# Reworking a nanobody against a Carboxylicivirga sorting-domain protein

Our starting design is a 121-residue nanobody that sits with all three CDR loops against a patch of strands and loops on its target, a T9SS type A sorting domain-containing protein from Carboxylicivirga. Every structure and binding verdict here comes from computation, with no experiment behind it.

Target (possibly one domain of the protein): MVTLTGVSTLATNLSNEDLYKSLKVYPNPVINEMTIDITNDMAKQIRVFNSTGRIVKAFVQSNELNSIPMGDLPQGIYFLQIKLESSDTTLTRKIVKR

Starting nanobody: QVQLQESGGGLVQAGGSLRLSCAASRSISNILATNWYRQPPGMQRELVATINVLGYITYADSVKGRFTISRDRARNTVYLQMNSLKPEDTGVYYCNAVRAGKSWNDNYDYWGQGTQVTVSS

Co-folded model of the target and the binder:
């Protein structure tokens, strides 16, 4: 888990740590689909980027889309970036694709 | 317009060290990763090292244990410390920054002009 002291200028760490805990992404590692579950909020934008920073998937989240297909991606390390509906806060998670 | 400038290249004997710098002319928002590539003489450009927005770092197998990538956010600069240099490390080294674009599924690339590294035996 990445601490916010080295990553986000939103180093109001307590607020970002609470948002980080409100986001669950599973399974990780993932084979086919990963589920995004956010407590009391919604994702406005979702991106997946690879290890060199290239976006490989991008979505505008709706209430009907809670799953991100990952089965078409090569095995490796990916990063999930989520912008929340309620704010301009961006959350990032490391994803292991098998 | 943001420009990347590499510096620190040069001629060095095998076993020596060089430190490359990649400086952005100003702060770039939404950088997802900064990468170092190299192009050996007569060969295709190859990835050497990556540092991403979270500070996650990867290296090509050929440079692991010898090269170290680091970042100074205050100076908008990414470094590549190259130790125990070998003639095989000879090439033009390029800095690449990948940012998220305005369209939320786009990437923009910034590339430096490259800096020559020559390792003599």

Numbering runs sequentially along each chain, without an antibody scheme. In CDR1, Leu32 rests on the target's Phe49, Gly53 and Ile55, while Asn35 hydrogen-bonds to the backbone of target Thr52. CDR2 gathers around target Phe79. In CDR3, Trp104 lies along the target's Gln45 to Arg47, Asn107 bonds to the backbone of target Ile55, and Asp109 forms a salt bridge with target Arg54.

Each design makes one or two swaps in the parent, the best nanobody so far.

## Y56W

Q: Following Y56W, how does predicted binding compare with the parent's?

A: It is worse. Tryptophan meets the target's Phe79 and Lys94 just as tyrosine does in this CDR2 position, but the binder's Ala33 and Val98 lose touch with target Thr52 and Gly53. The larger ring may shift the whole nanobody. The parent stays.

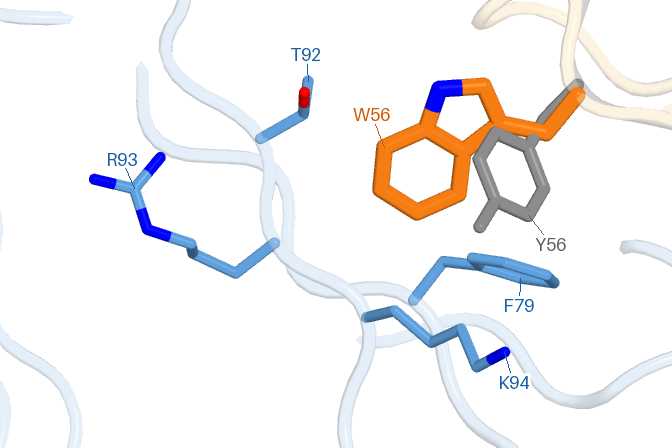
Y56W near target Phe79 and Lys94, with the old binder laid onto the new pose, the old side chain gray, the new one orange and target residues blue. In every panel, a dashed line is a polar contact in that particular model; a bond that most other predictions lack is treated as absent in the text.

## G55D

Q: Does G55D leave predicted binding unchanged?

A: No, it goes up. Neither glycine nor aspartate holds a steady target contact at this CDR2 position, so the contacts offer no explanation. This design becomes the parent.

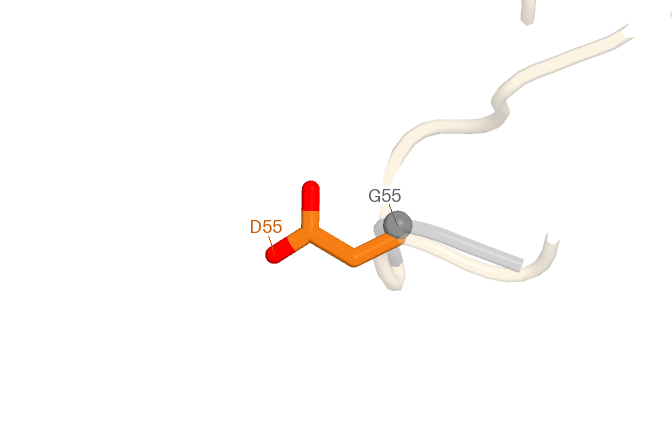
G55D, with no target residue close enough to draw.

## Y56H and V98T

Q: Which way does modelled binding move with Y56H and V98T?

A: Sharply downward. In the parent, Tyr56 lies against the target's Ile77, Phe79 and Lys94, and CDR3's Val98 against its Gly53 and Arg54. The variant cannot be placed reliably. Both swaps give up nonpolar surface, and either could be responsible. We drop them.

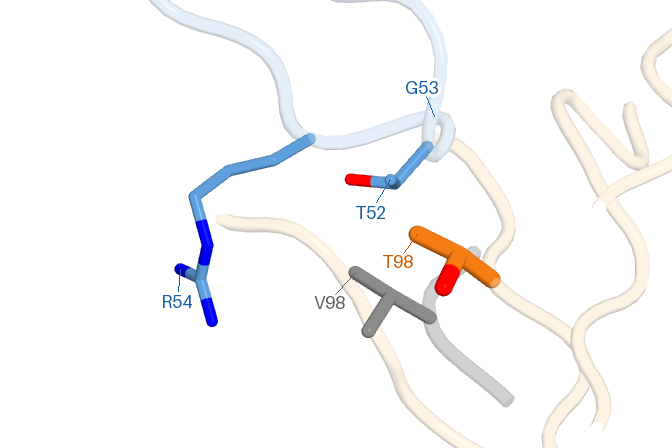
V98T beside target Thr52, Gly53 and Arg54.

## A100E and N107L

Q: Are A100E and N107L together a predicted gain or loss?

A: Seemingly a loss. In CDR3, Glu100 forms a salt bridge with target Arg47, which alanine only grazes. Leu107 stays against target Arg54 and Ile55, but lacks asparagine's hydrogen bonds to the backbone of Gly53 and Ile55. Those bonds may be worth more than the new charge pair. Neither swap is kept.

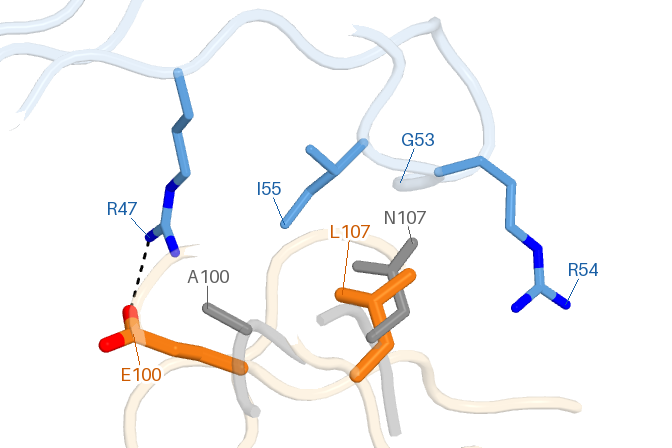
A100E and N107L with target Arg47, Gly53, Arg54 and Ile55.

## W104H and N107Q

Q: With W104H and N107Q, how does computed binding stack up against the parent's?

A: It is comparable. The parent's Trp104 covers target Gln45, Ile46, Arg47 and Lys83. Histidine keeps Gln45 but shifts toward Ala58, Phe59 and Val60. Gln107 retains the bond to target Ile55 and loses the one to Gly53. New backbone bonds from the binder's Gly101 and Lys102 to target Arg47 and Gln45 may compensate. The parent stands.

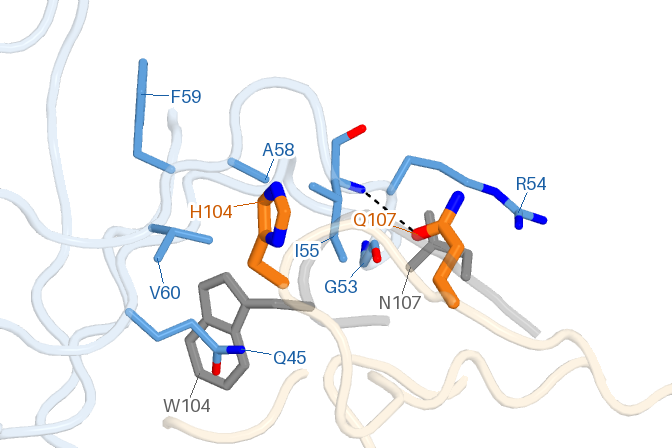
W104H and N107Q with target Gln45, Ile55, Ala58, Phe59 and Val60.

## G101T and D106T

Q: Do G101T and D106T leave modelled binding where it is?

A: No, it rises. Thr101 brushes target Arg47, where glycine has no lasting contact, and Thr106 skims target Ile55 as aspartate does. The binder's Trp104 also picks up target Val60. These branched side chains may steady CDR3, though we cannot credit either alone. Both go forward.

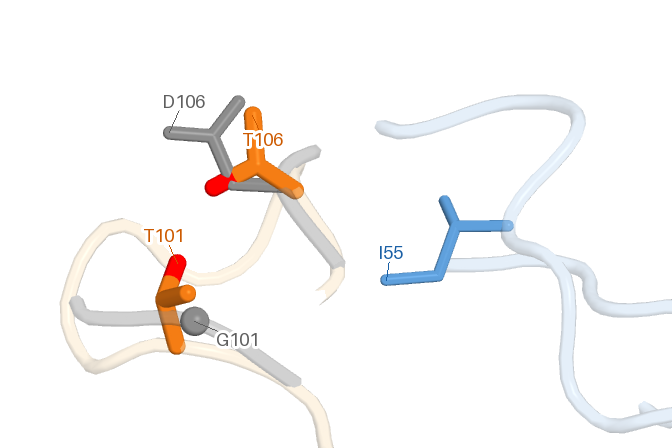
G101T and D106T, with target Ile55.

## N52A and N105T

Q: Where do N52A and N105T take predicted binding?

A: Upward. In CDR2, Ala52 keeps asparagine's contact with target Phe79, and neighbouring Val53 now reaches target Phe79 and Thr92. In CDR3, Thr105 settles against target Ala58, which asparagine hardly meets. Trp104 gains a hydrogen bond to target Gln45, while losing its bonds to Ile46 and Arg47 and its contact with Val60. A snugger nonpolar fit could explain the gain. The pair joins the parent.

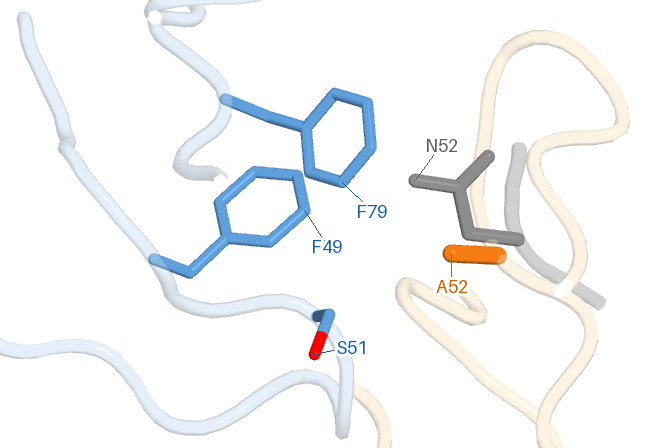
N52A beside target Phe49, Ser51 and Phe79.

## L32Q and V53G

Q: Do L32Q and V53G add up to a computed gain or loss?

A: Apparently a large loss. Gln32 keeps leucine's contacts and adds hydrogen bonds to target Arg47 and the Gly53 backbone. However, the binder's Gly53 only grazes target Phe49, whereas valine lies against Phe49, Phe79 and Thr92. Its neighbour Leu54 loses Phe79 too. The new bonds probably cannot repay the lost hydrophobic cover, and we discard both swaps.

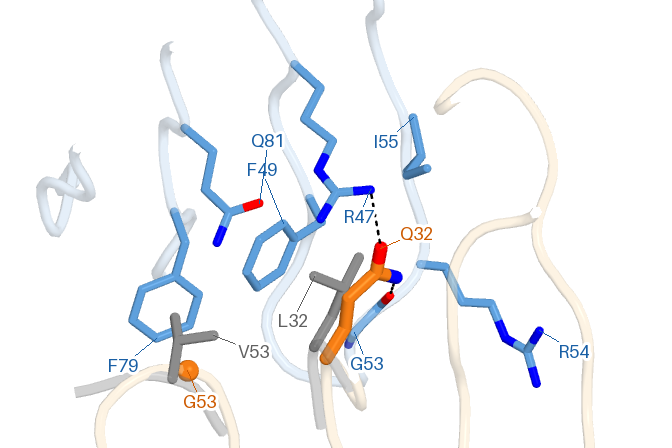
L32Q and V53G with target Arg47, Phe49, Gly53 and Phe79.

## L32D and S103T

Q: After L32D and S103T, how does predicted binding compare?

A: It is far worse, and no dependable binding position emerges. In the parent, CDR3's Ser103 only skims target Gln45 and Val60, while Leu32 covers target Phe49 and Ile55. Burying a charge on that greasy surface is the likelier culprit, though the pair cannot be separated. The parent stays.

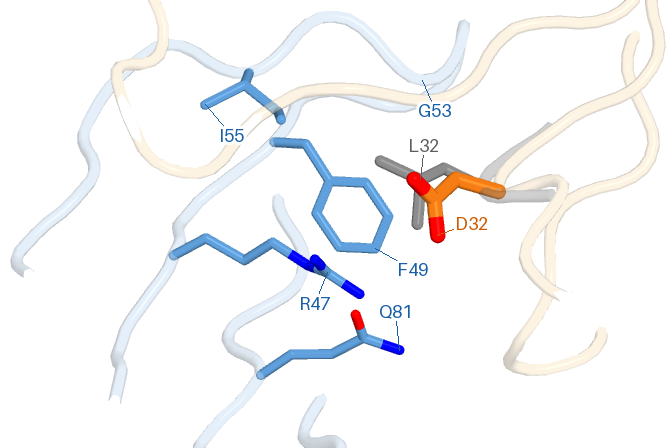
L32D laid onto the parent's pose, near target Arg47, Phe49 and Ile55.

## V53F and T105D

Q: Is computed binding unchanged by V53F and T105D?

A: No, it falls. Phe53 keeps valine's contacts with target Phe49 and Thr92 but misses Phe79. Asp105 loosens threonine's hold on target Ala58, and the binder's Trp104 trades its bond to target Gln45 for one to Arg47. Compact, uncharged side chains may suit both sites better. Neither swap stays.

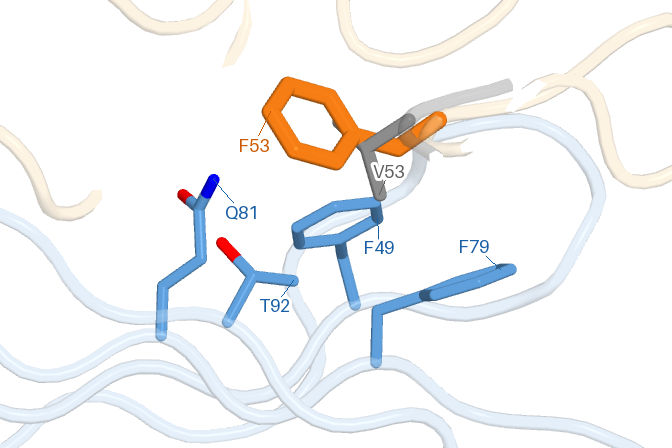
V53F among target Phe49, Phe79, Gln81 and Thr92.

## V98N and N107F

Q: In which direction do V98N and N107F push modelled binding?

A: Downward. Asn98 gains a hydrogen bond to the backbone of target Thr52 but gives up valine's contact with Arg54. Phe107 still touches target Ile55 but cannot make asparagine's bonds to the target backbone, a plausible cost shared with leucine. The binder's Thr105 also leaves target Ala58. We keep the parent.

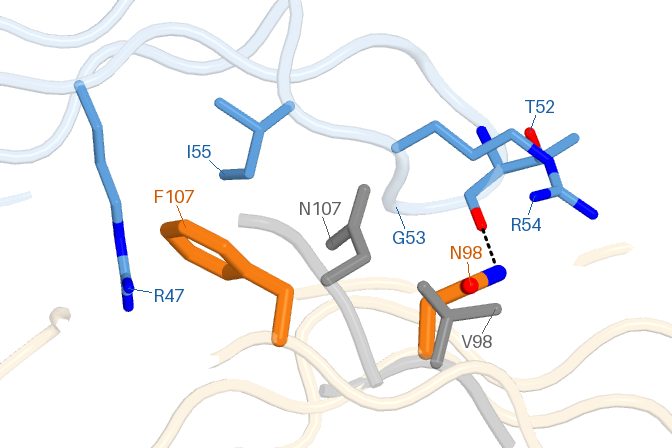
V98N and N107F with target Thr52, Gly53, Arg54 and Ile55.

## A52D and Y56F

Q: Should we expect a gain or a loss from A52D and Y56F?

A: A large predicted loss, with no trustworthy model of the complex. The parent's Ala52 and Tyr56 both touch target Phe79. Aspartate would bring a charge beside that ring, and phenylalanine removes a hydroxyl from a side chain that also meets target Lys94. Either might hurt, and both are dropped.

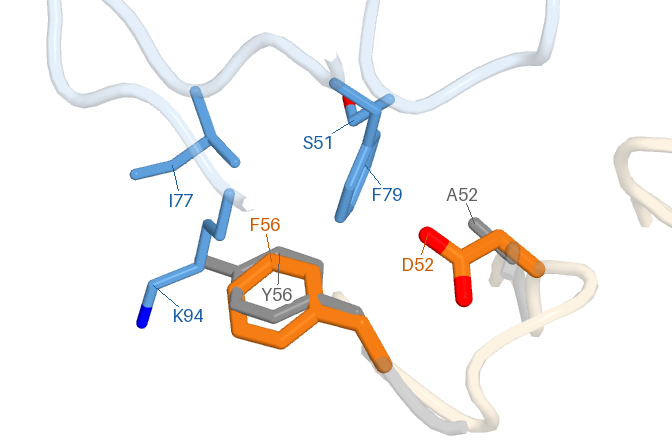
A52D and Y56F laid onto the parent's pose, near target Ser51, Ile77, Phe79 and Lys94.

## L54N and Y56W

Q: How does predicted binding fare against the parent's following L54N and Y56W?

A: Far worse, and the binder's placement is uncertain. Asparagine replaces a CDR2 leucine that lies against target Phe79 and Thr92. Y56W already scores as a setback on its own, and making its neighbour polar may weaken their shared hold on Phe79 further. The parent stands.

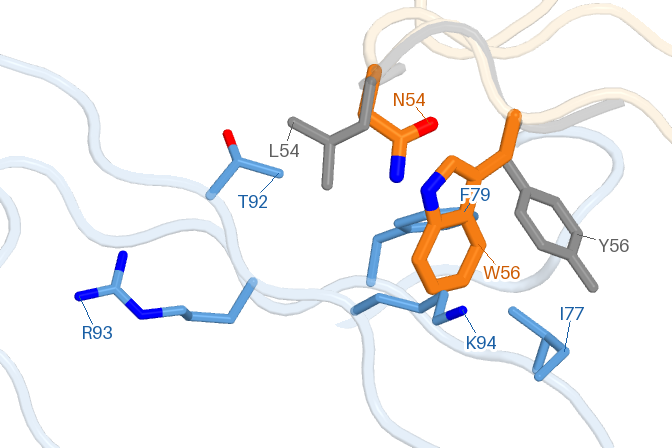
L54N and Y56W laid onto the parent's pose, near target Phe79, Thr92 and Lys94.

## N96V and D109E

Q: Do N96V and D109E leave predicted binding as it is?

A: Yes, about the same. Glu109 preserves aspartate's salt bridge to target Arg54, suggesting that charge matters more than length here. At the base of CDR3, Val96 loses only asparagine's faint touch on Arg54, though the binder's Val98 also slips off that arginine. The parent is retained.

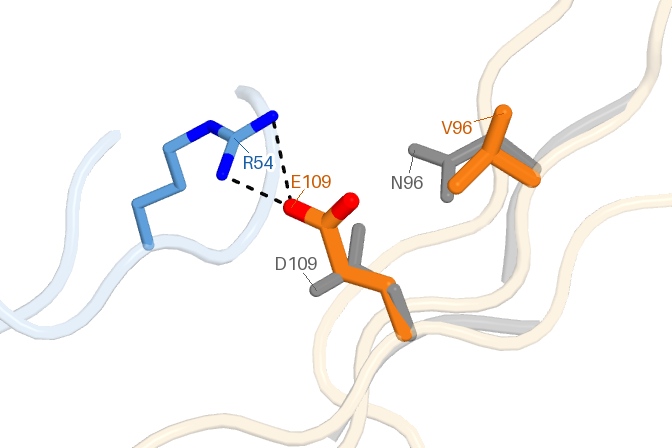
N96V and D109E around target Arg54.

## L32N

Q: Which way does computed binding go with L32N?

A: Downward. Asparagine hydrogen-bonds to target Arg47 and the Gly53 backbone, but loses leucine's contact with Ile55. The binder's Trp104 and Asn107 also lose their bonds to target Gln45 and Gly53. This lone swap suggests that a nonpolar fit is worth more here than added polar bonds. Leucine stays.

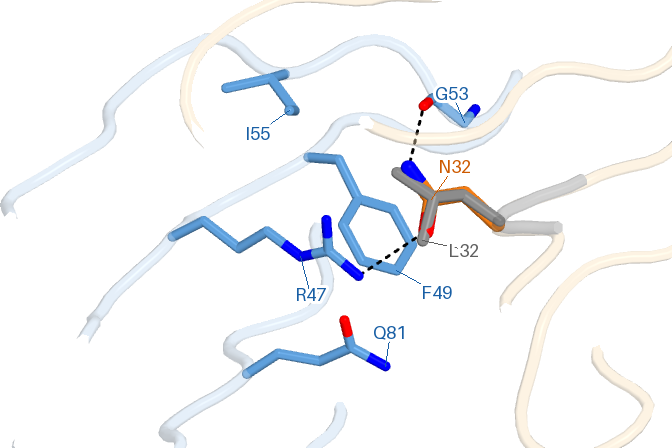
L32N with target Arg47, Phe49, Gly53 and Ile55.

## L54P and T105N

Q: Are L54P and T105N a modelled gain or loss?

A: Seemingly a loss. Pro54 leaves target Phe79 and only brushes Thr92, and the binder's Val53 loses both, perhaps because proline reshapes CDR2. Restoring Asn105 also weakens the contact with target Ala58. Neither swap goes forward.

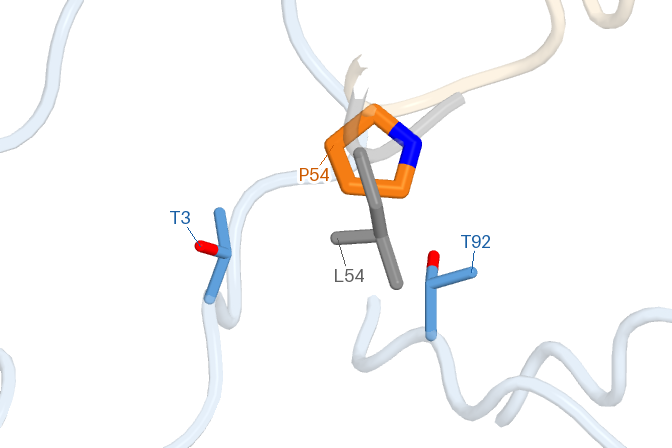
L54P near target Thr3 and Thr92, with the old binder laid onto the new pose.

## L32W and N35L

Q: With L32W and N35L, how does expected binding compare with the parent's?

A: It is far worse. Trp32 keeps target Phe49 but swings from Gly53 and Ile55 toward Gln81 and Thr92. Leu35 still touches target Thr52 without asparagine's backbone bond. The binder's Val53 and Leu54 lose target Phe49 and Phe79, respectively. Crowding and the missing bond may both contribute. The parent stays.

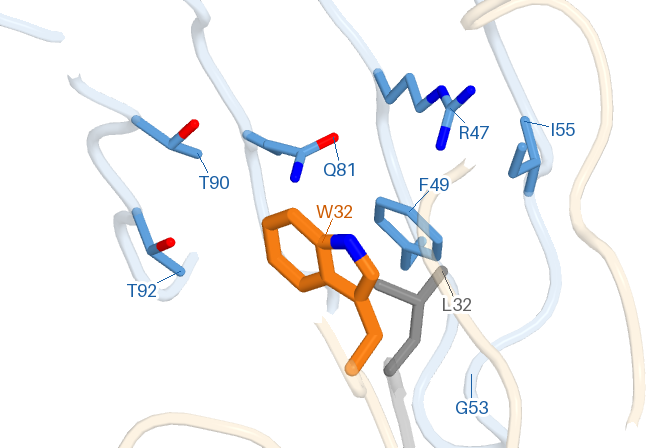
L32W among target Phe49, Ile55, Gln81 and Thr92.

## L32F

Q: Does L32F leave modelled binding unchanged?

A: No, it goes down. Phenylalanine keeps all of leucine's contacts and adds target Arg47, while the binder's Trp104 exchanges its bond to target Gln45 for one to Arg47. The contacts do not clearly explain the drop, but leucine's shape may matter as well as its greasiness. We keep leucine.

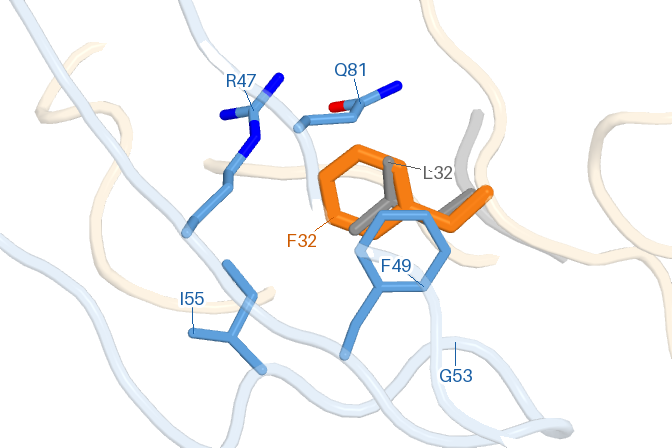
L32F with target Arg47, Phe49, Gly53 and Ile55.

## What the target wants

The best design carries N52A, G55D, G101T, N105T and D106T. It is predicted to bind far better than the start, with a confidently modelled interface.

Final nanobody: QVQLQESGGGLVQAGGSLRLSCAASRSISNILATNWYRQPPGMQRELVATIAVLDYITYADSVKGRFTISRDRARNTVYLQMNSLKPEDTGVYYCNAVRATKSWTTNYDYWGQGTQVTVSS

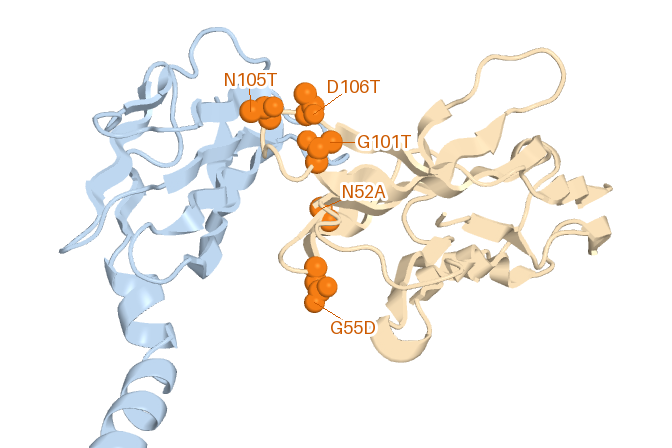
The final complex, with the target pale blue, the binder pale orange and side chains that differ from the start as orange spheres.

The predictions favor closely fitted, mostly nonpolar cover for the target's Phe49, Ile55 and Phe79. On the binder, that means Leu32, small Ala52, Val53, Leu54 and Tyr56, with Val98 beside target Gly53 and Arg54. Single swaps support Leu32 and Tyr56 directly, while the case for the others rests on pairs.

Around that core, the models favor amides at binder positions 35 and 107 to bond with the backbone of the target loop from Thr52 to Ile55, and an acid at 109 facing target Arg54. Trp104 makes broad contact around target Gln45, although a design with histidine there holds level. Asp55 and the threonines at 101, 105 and 106 accompany the predicted gains, with only Thr105 making firm target contact.

The predictions argue against charges, polar groups or extra bulk in the nonpolar core, glycine at binder position 53, proline at 54, and greasy replacements for the backbone-bonding asparagines. An extra hydrogen bond or salt bridge does not appear to pay when the existing fit suffers.